Q: The target is a DAHP synthase ferredoxin-like domain-containing protein from Prosthecochloris, possibly a single domain of it: MGLENFIVQVNNRCSRQEFASIIDNVRKAGGEIVAQLPDQSTLIITIESSLKKQIEAMPLVELVGGIRIQPKPLRRIQVRQRSTQ

The starting design is a 74-residue minibinder: SNLNIKMSFRREDGKVVLTLIVNGTTLIFIDDPKGRDVKSFRTADGRLVIVDVYMIIDSDGDPHITVTILIEQN

A model of the two together, with the target as the first chain:
Amino acid sequence: MGLENFIVQVNNRCSRQEFASIIDNVRKAGGEIVAQLPDQSTLIITIESSLKKQIEAMPLVELVGGIRIQPKPLRRIQVRQRSTQ
Amino acid sequence: SNLNIKMSFRREDGKVVLTLIVNGTTLIFIDDPKGRDVKSFRTADGRLVIVDVYMIIDSDGDPHITVTILIEQN
Repeated sequence: MGLENFIVQVNNRCSRQEFASIIDNVRKAGGEIVAQLPDQSTLIITIESSLKKQIEAMPLVELVGGIRIQPKPLRRIQVRQRSTQ
Repeated sequence: SNLNIKMSFRREDGKVVLTLIVNGTTLIFIDDPKGRDVKSFRTADGRLVIVDVYMIIDSDGDPHITVTILIEQN
């Protein structure tokens, strides 16, 4: 499976119009937008890993890295009950 | 309640710096050869949040980041 999630840092001086253009270009390349964080000049995207370099080459893109975000509930440790306990 | 996560990352002095904002609390992680750091805080309503960041730089210089966020249920 070649789809991966990437965090994409864009130049922090980029306009909202430039940010939207980067989003459009990610979609045209076959990517999907997972999160738009315009105040942080940051996108999280899903795209085939072979296409990462196309994202890196976009104007105003400064850094691209793999990312995995795993929000989970914090649970109590449960002790399994046994017949002798 | 919903988990709100904002983030950015940058290179600074040859290191990757990840900034996370989790439900309004800012946490900063800098890459390290061992690659892992864990921070915790309590939300305003008293729930424990544990943030575990694993960050490595591969042989091509590309960062790979795993963010695990555990949040206490009400």

Where do they meet?

A: Binder strand 6 pairs, backbone to backbone, with the target from G66 to L74. Binder strand 1 lies against a largely hydrophobic face that includes target I7, L37, I44, L63, I67 and I69. All structures and binding outcomes here are computed predictions, not measurements. Each round is compared with the incumbent, the best design so far.

Q: Binder D62, on strand 6, forms a salt bridge with target K52 and sits near the negative charge of target E56. Does D62E leave affinity intact?

A: No, predicted affinity drops sharply. The variant cannot be placed reliably on the target. Glutamate keeps the charge but adds a methylene, so its reach may be poorly suited to meeting K52 while avoiding E56.

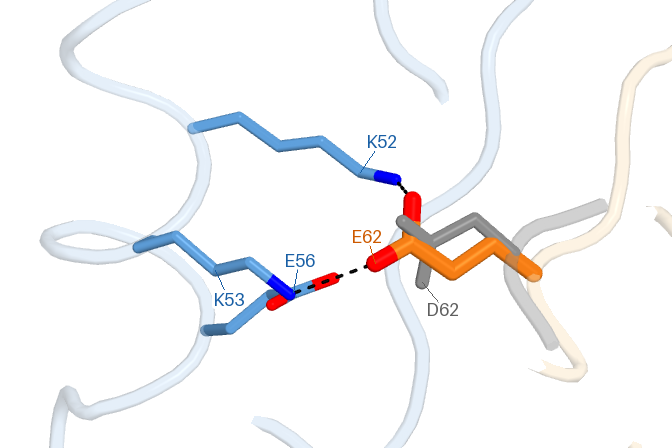
Binder D62E is shown with the old side chain in gray, the new one in orange, and target K52, K53 and E56 in blue. Here and below, any dashes link polar atoms that lie close in one sampled model; the text follows the consensus of the predictions, so the two can differ.

Q: Binder I5, on strand 1, only grazes target L37 and I69. Does I5L show enhanced affinity over the incumbent?

A: Yes, predicted affinity is greatly enhanced, and I5L is carried forward. The leucine settles against target I69. The two side chains are equal in size, but leucine branches farther from the backbone, which probably puts its methyl groups within better reach of that hydrophobic surface.

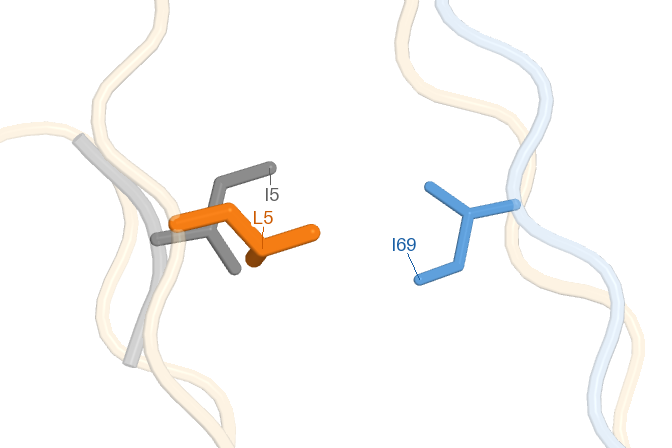
Binder I5L is shown beside target I69.

Q: Binder T68, on strand 6, hydrogen-bonds to target Q70 and rests against both Q70 and K72. If we swap in T68I, does the binder hold on any differently?

A: Yes, it is predicted to hold on better, so T68I joins the incumbent. Isoleucine gives up the hydrogen bond but still lies against target Q70, while binder L70 picks up target K72. Covering the carbon stems of these polar residues may be worth more than a hydrogen bond that water can replace.

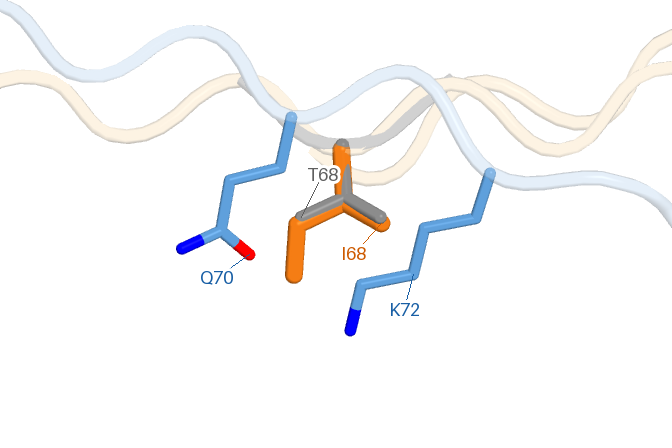
Binder T68I is shown with target Q70 and K72.

Q: On strand 1, binder M7 contacts target I7, I44, I67 and I69, and binder F9 contacts target I7, Q9, L63, V64 and G65. Their backbones hydrogen-bond to target T42 and Q9, respectively. Would you expect M7F+F9H to destabilise the complex?

A: Yes, I expect it to be severely destabilised. No dependable bound arrangement emerges. A rigid ring may not fit where methionine does, and histidine is polar for such a greasy patch, but neither change can be blamed alone.

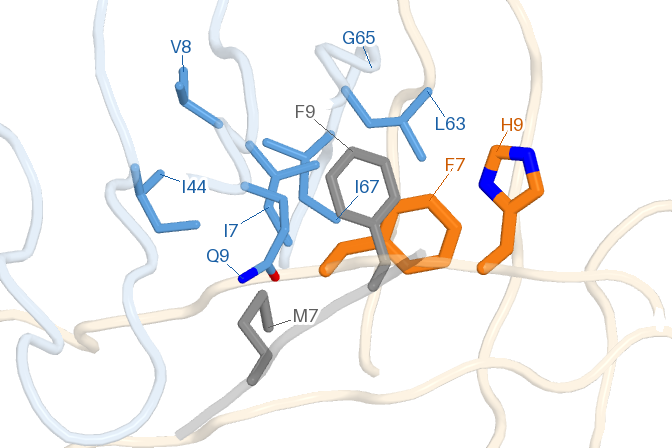
Binder M7F+F9H is laid onto the earlier design's pose, near target I7, Q9, I44, L63 and I67.

Q: Does M7L alone, amid those same target isoleucines, leave affinity intact?

A: No, computed affinity falls steeply. Leucine keeps target I7, I44 and the backbone bond to T42, and adds L37, but loses target I67 and I69. Binder I68 also leaves target Q70. Being hydrophobic is apparently not enough: methionine's long, flexible, unbranched chain seems needed to span the cluster.

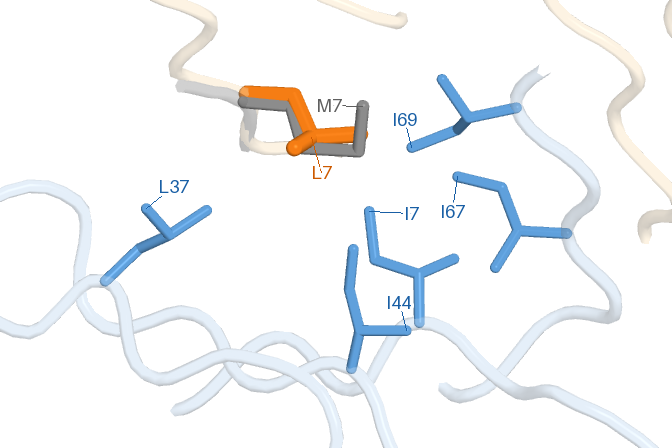
Binder M7L is shown among target I7, L37, I44, I67 and I69.

Q: Binder S8, on strand 1, just brushes target Q9, Q40 and T42. Does S8Q show enhanced affinity over the incumbent?

A: No, predicted affinity is much diminished. Glutamine touches the same residues just as lightly, and binder V67 gains contact with target I69. These contacts do not explain the loss.

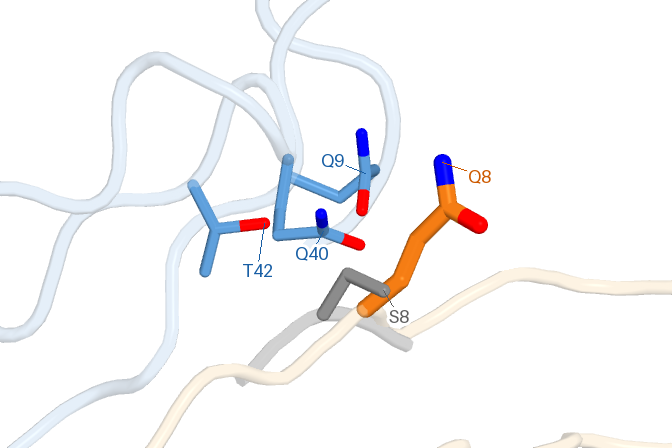
Binder S8Q is shown with target Q9, Q40 and T42.

Q: Binder I69, on strand 6, pairs its backbone with target Q70 and K72. If we swap in I69A, does the binder hold on any differently?

A: Yes, it is predicted to lose much of its hold. The backbone bonds survive, but binder L5 parts from target I69, and binder L70 from target K72. The isoleucine side chain probably braces its neighbours in position, which alanine is too small to do.

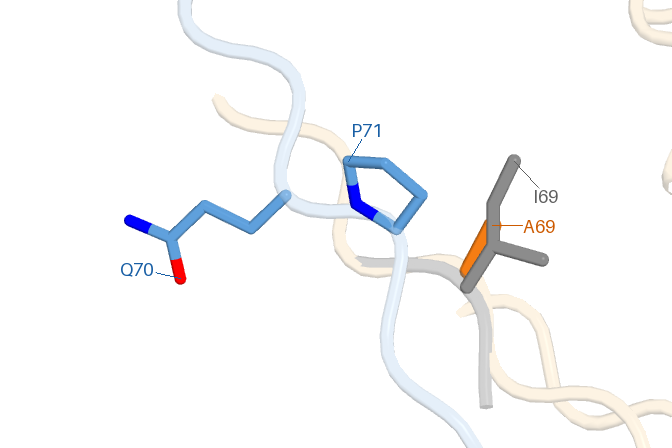
Binder I69A is shown beside target Q70 and P71.

Q: Back at binder M7, which spans target I7, I44, I67 and I69, would you expect M7S to destabilise the complex?

A: Yes, the prediction is for a far less stable complex, with no trustworthy placement of the binder. Short, polar serine would presumably leave the isoleucine cluster uncovered, which fits the need for nonpolar reach suggested by M7L.

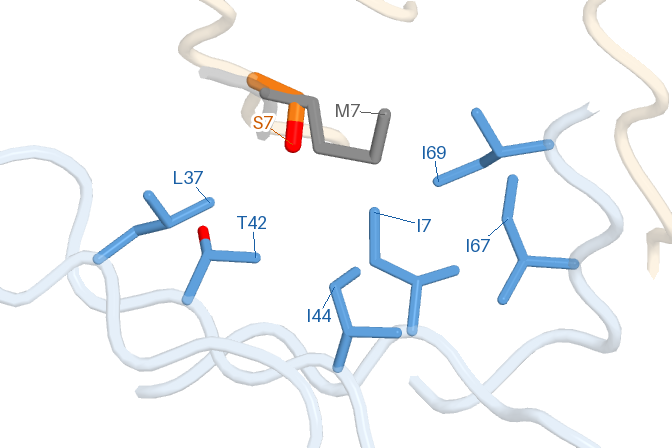
Binder M7S is laid onto the earlier design's pose, among target I7, L37, T42, I44, I67 and I69.

Q: Binder R42, on strand 4, has no lasting contact with the target, while binder V67, on strand 6, pairs its backbone with target R68 and Q70. Does R42K+V67A leave affinity intact?

A: No, modelled affinity drops heavily, and the binding geometry becomes uncertain. Alanine favors strands less than valine does and may loosen the paired edge, though this round cannot separate the two changes.

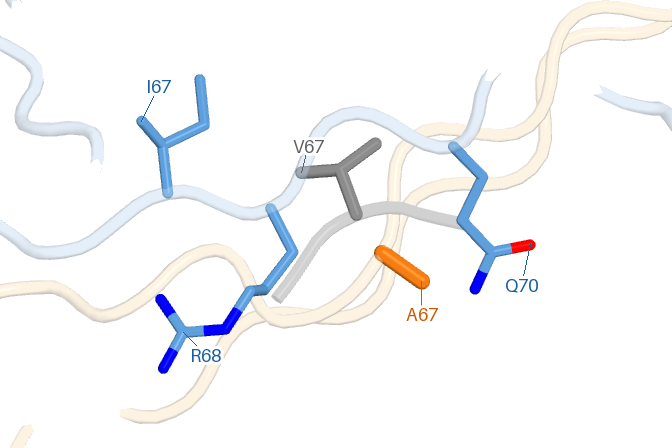
Binder V67A is shown with target I67, R68 and Q70.

Q: Binder I69 meets target Q70 and K72 through its backbone. Does the larger I69F show enhanced affinity over the incumbent?

A: No, predicted affinity is diminished. The backbone pairing stays, the ring reaches target I69, and binder F9 gains target V8. However, binder L3 loses target P71 and binder I68 loses target Q70. Taken with the larger loss for alanine, this suggests that the position needs bulk, but that too much disturbs its neighbours.

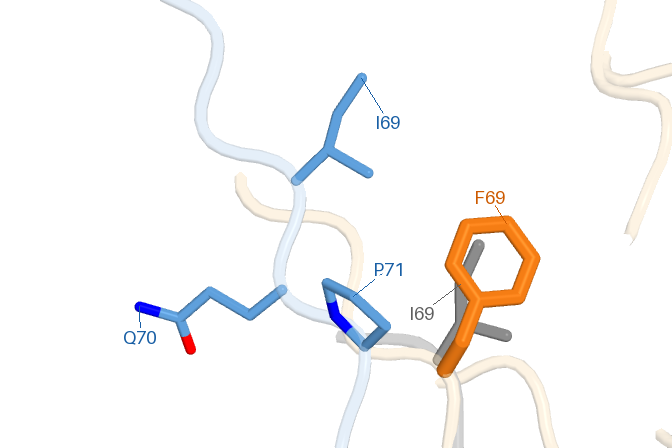
Binder I69F is shown with target I69, Q70 and P71.

Q: Binder L48, on strand 5, leans on target L74, and binder T66, on strand 6, skims target R68. With L48F+T66D, does the binder hold on any differently?

A: Yes, its computed hold is far weaker. Phenylalanine still meets target L74, and aspartate lies against target R68 in a new salt bridge. Binder F9 and V67 gain target V8 and I69, respectively, while binder R11 loses target L63. Aspartate's poor fit to strands or the ring's bulk could be responsible; either way, a new salt bridge guarantees nothing.

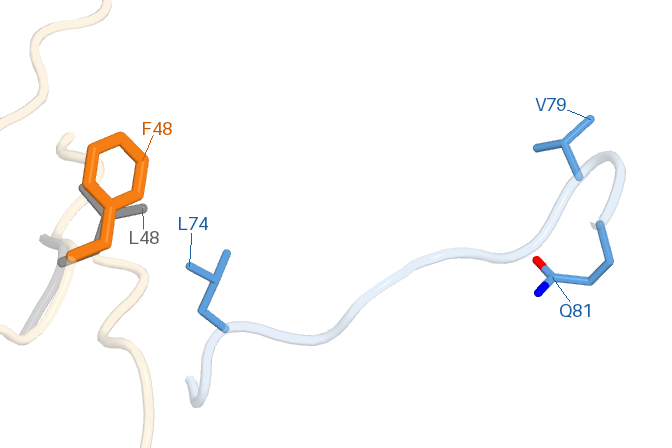
Binder L48F is shown with target L74, V79 and Q81.

Q: On strand 6, binder I65 pairs with the backbone of target G66 and R68 and touches target I67. Binder I71 pairs with target K72 and L74. Would you expect I65E+I71N to destabilise the complex?

A: Yes, I expect strong destabilisation. The binder shifts, and both positions lose their pairing. E65 forms a salt bridge with target R68, N71 has no steady partner, and binder H64 and T66 now bond to target G66. Binder S8 gains target Q40, but binder L3, F9 and R11 lose target P71, V64 and L63, respectively. Together, the isoleucines likely keep the strand in register.

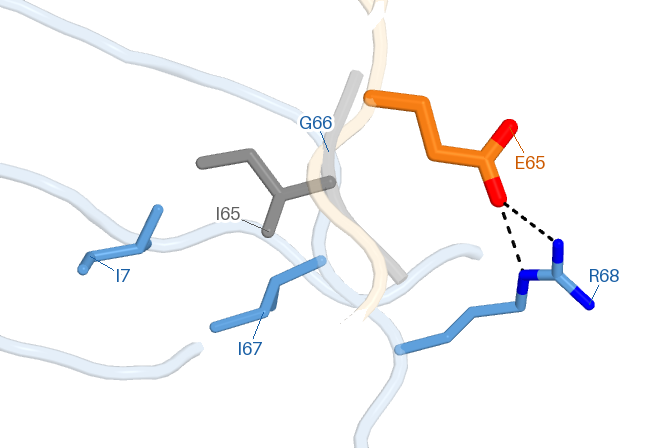
Binder I65E is shown with target I7, G66, I67 and R68.

Q: Also on strand 6, binder H64 scarcely reaches target G66, and binder I68 rests on target Q70. Does H64F+I68T leave affinity intact?

A: No, predicted affinity drops. Phenylalanine lies against target G66 and R68. Threonine recovers its hydrogen bond to target Q70 and its contact with target K72, which binder L70 loses. Undoing the favorable T68I could account for the decline, so the effect of H64F is unclear.

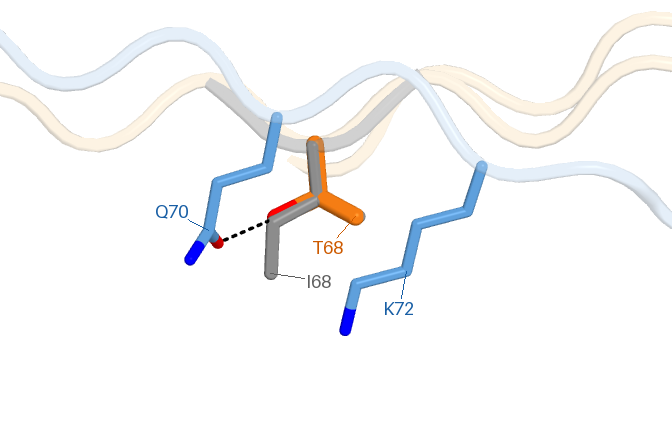
Binder I68T is shown beside target Q70 and K72.

Q: Binder K6, on strand 1, lies against target Q40, while binder R42 has no regular target partner. Does K6Q+R42H show enhanced affinity over the incumbent?

A: No, computed affinity is comparable, and the incumbent stays. Glutamine keeps the contact with target Q40, and histidine makes no steady contact. Neither positive charge seems essential, which points tentatively to V67A as the trouble in R42K+V67A.

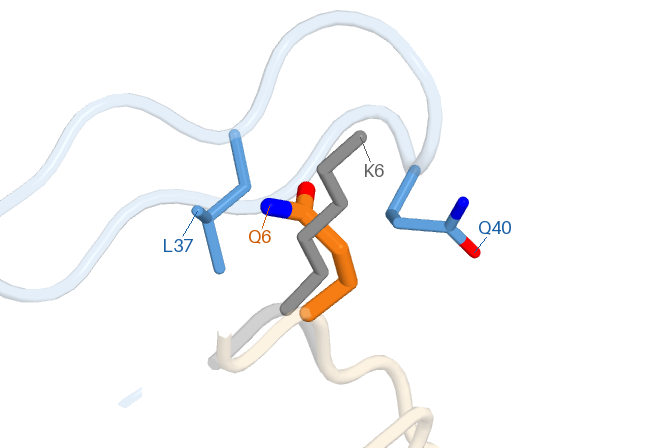
Binder K6Q is shown with target L37 and Q40.

Q: Binder F41, on strand 4, makes no sustained contact with the target. If we swap in F41R, does the binder hold on any differently?

A: Yes, it is predicted to hold on far less well. Arginine does not engage the target either, so the contacts offer no explanation. Perhaps the aromatic ring supports the binder's own fold in a way a charged chain cannot.

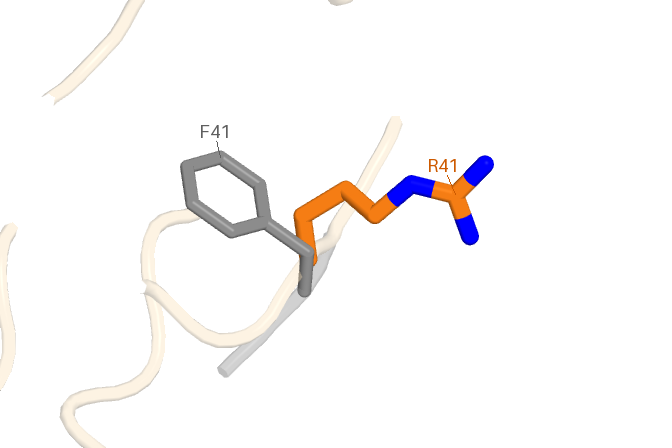
Binder F41R is shown with the old binder laid onto the new pose and no target residue close enough to draw.

Q: Binder T25, on strand 3, also lacks a steady target contact, like binder R42. Would you expect T25I+R42T to destabilise the complex?

A: Yes, the modelled complex is less stable. Neither new residue settles on the target, so the interface leaves this unexplained, and either change could be the cause.

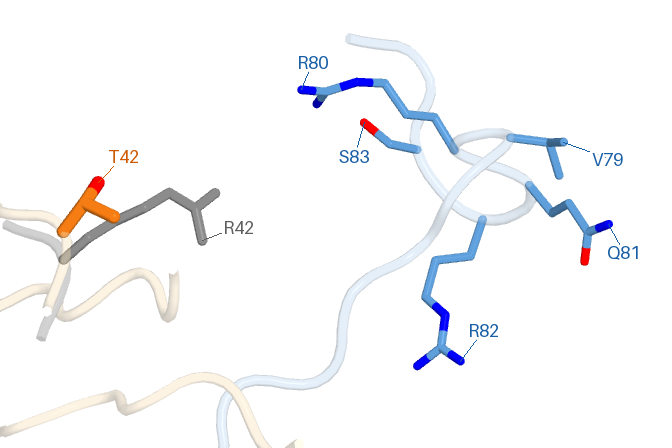
Binder R42T is shown with target V79 through S83.

Q: Binder F9 covers target I7, Q9, L63, V64 and G65, while binder D32 sits in a loop with no persistent target contact. Does F9L+D32N leave affinity intact?

A: Predicted affinity actually increases, and both changes are carried forward. Leucine keeps target I7, L63 and the backbone bond to Q9 while giving up the ring's other contacts. Asparagine has no steady target partner. A compact aliphatic side chain may fit this patch more comfortably, or removing the loop's charge may help; no variant separates the two.

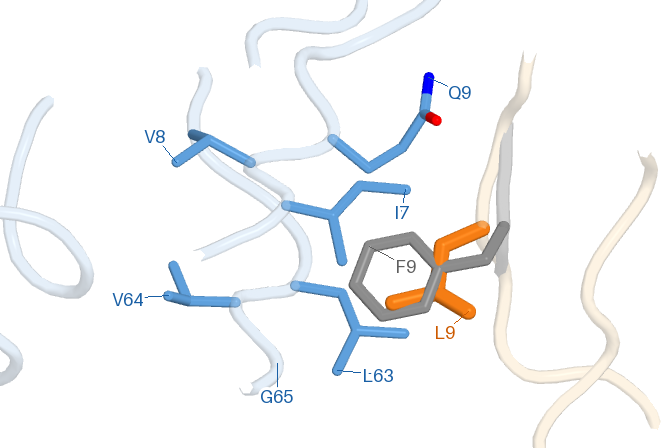
Binder F9L is shown with target I7, V8, Q9, L63, V64 and G65.

Q: Which design ranks highest overall?

A: The one carrying I5L+F9L+D32N+T68I, which ranks far above the start and has a confidently predicted interface: SNLNLKMSLRREDGKVVLTLIVNGTTLIFIDNPKGRDVKSFRTADGRLVIVDVYMIIDSDGDPHITVIILIEQN

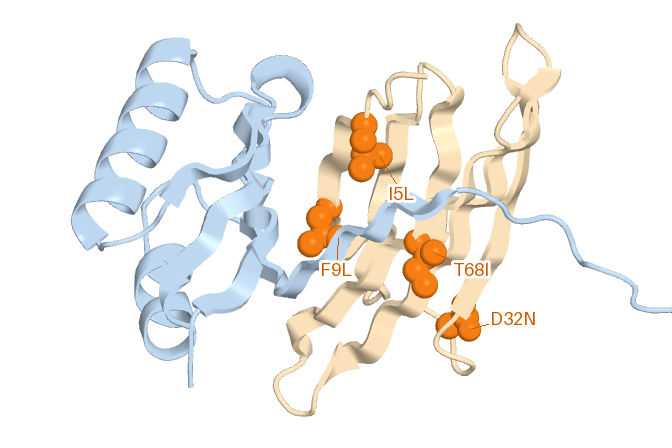
The whole final complex is shown with the target in pale blue, the binder in pale orange, and side chains that differ from the start as orange spheres.

Q: What does this target want from a binder?

A: The predictions favor an edge strand that pairs with target G66 to L74 through binder P63, I65, V67, I69 and I71. Beta-branched hydrophobic residues appear to suit it: isoleucine beats threonine at binder position 68, and both alanine and phenylalanine at 69. At binder position 62, facing target K52, aspartate is preferred to glutamate.

They also favor carefully shaped nonpolar side chains on binder strand 1: leucine at 5 against target I69, methionine at 7 across the target's isoleucine cluster, and leucine at 9, at least alongside D32N, against target I7 and L63.

They argue against shortening or branching binder M7, putting glutamine at binder position 8, or replacing binder F41 with arginine, even though it has no steady target contact. Both paired changes that gain a salt bridge to target R68 rank far lower, so the predictions favor preserving strand pairing and hydrophobic fit over adding charge pairs.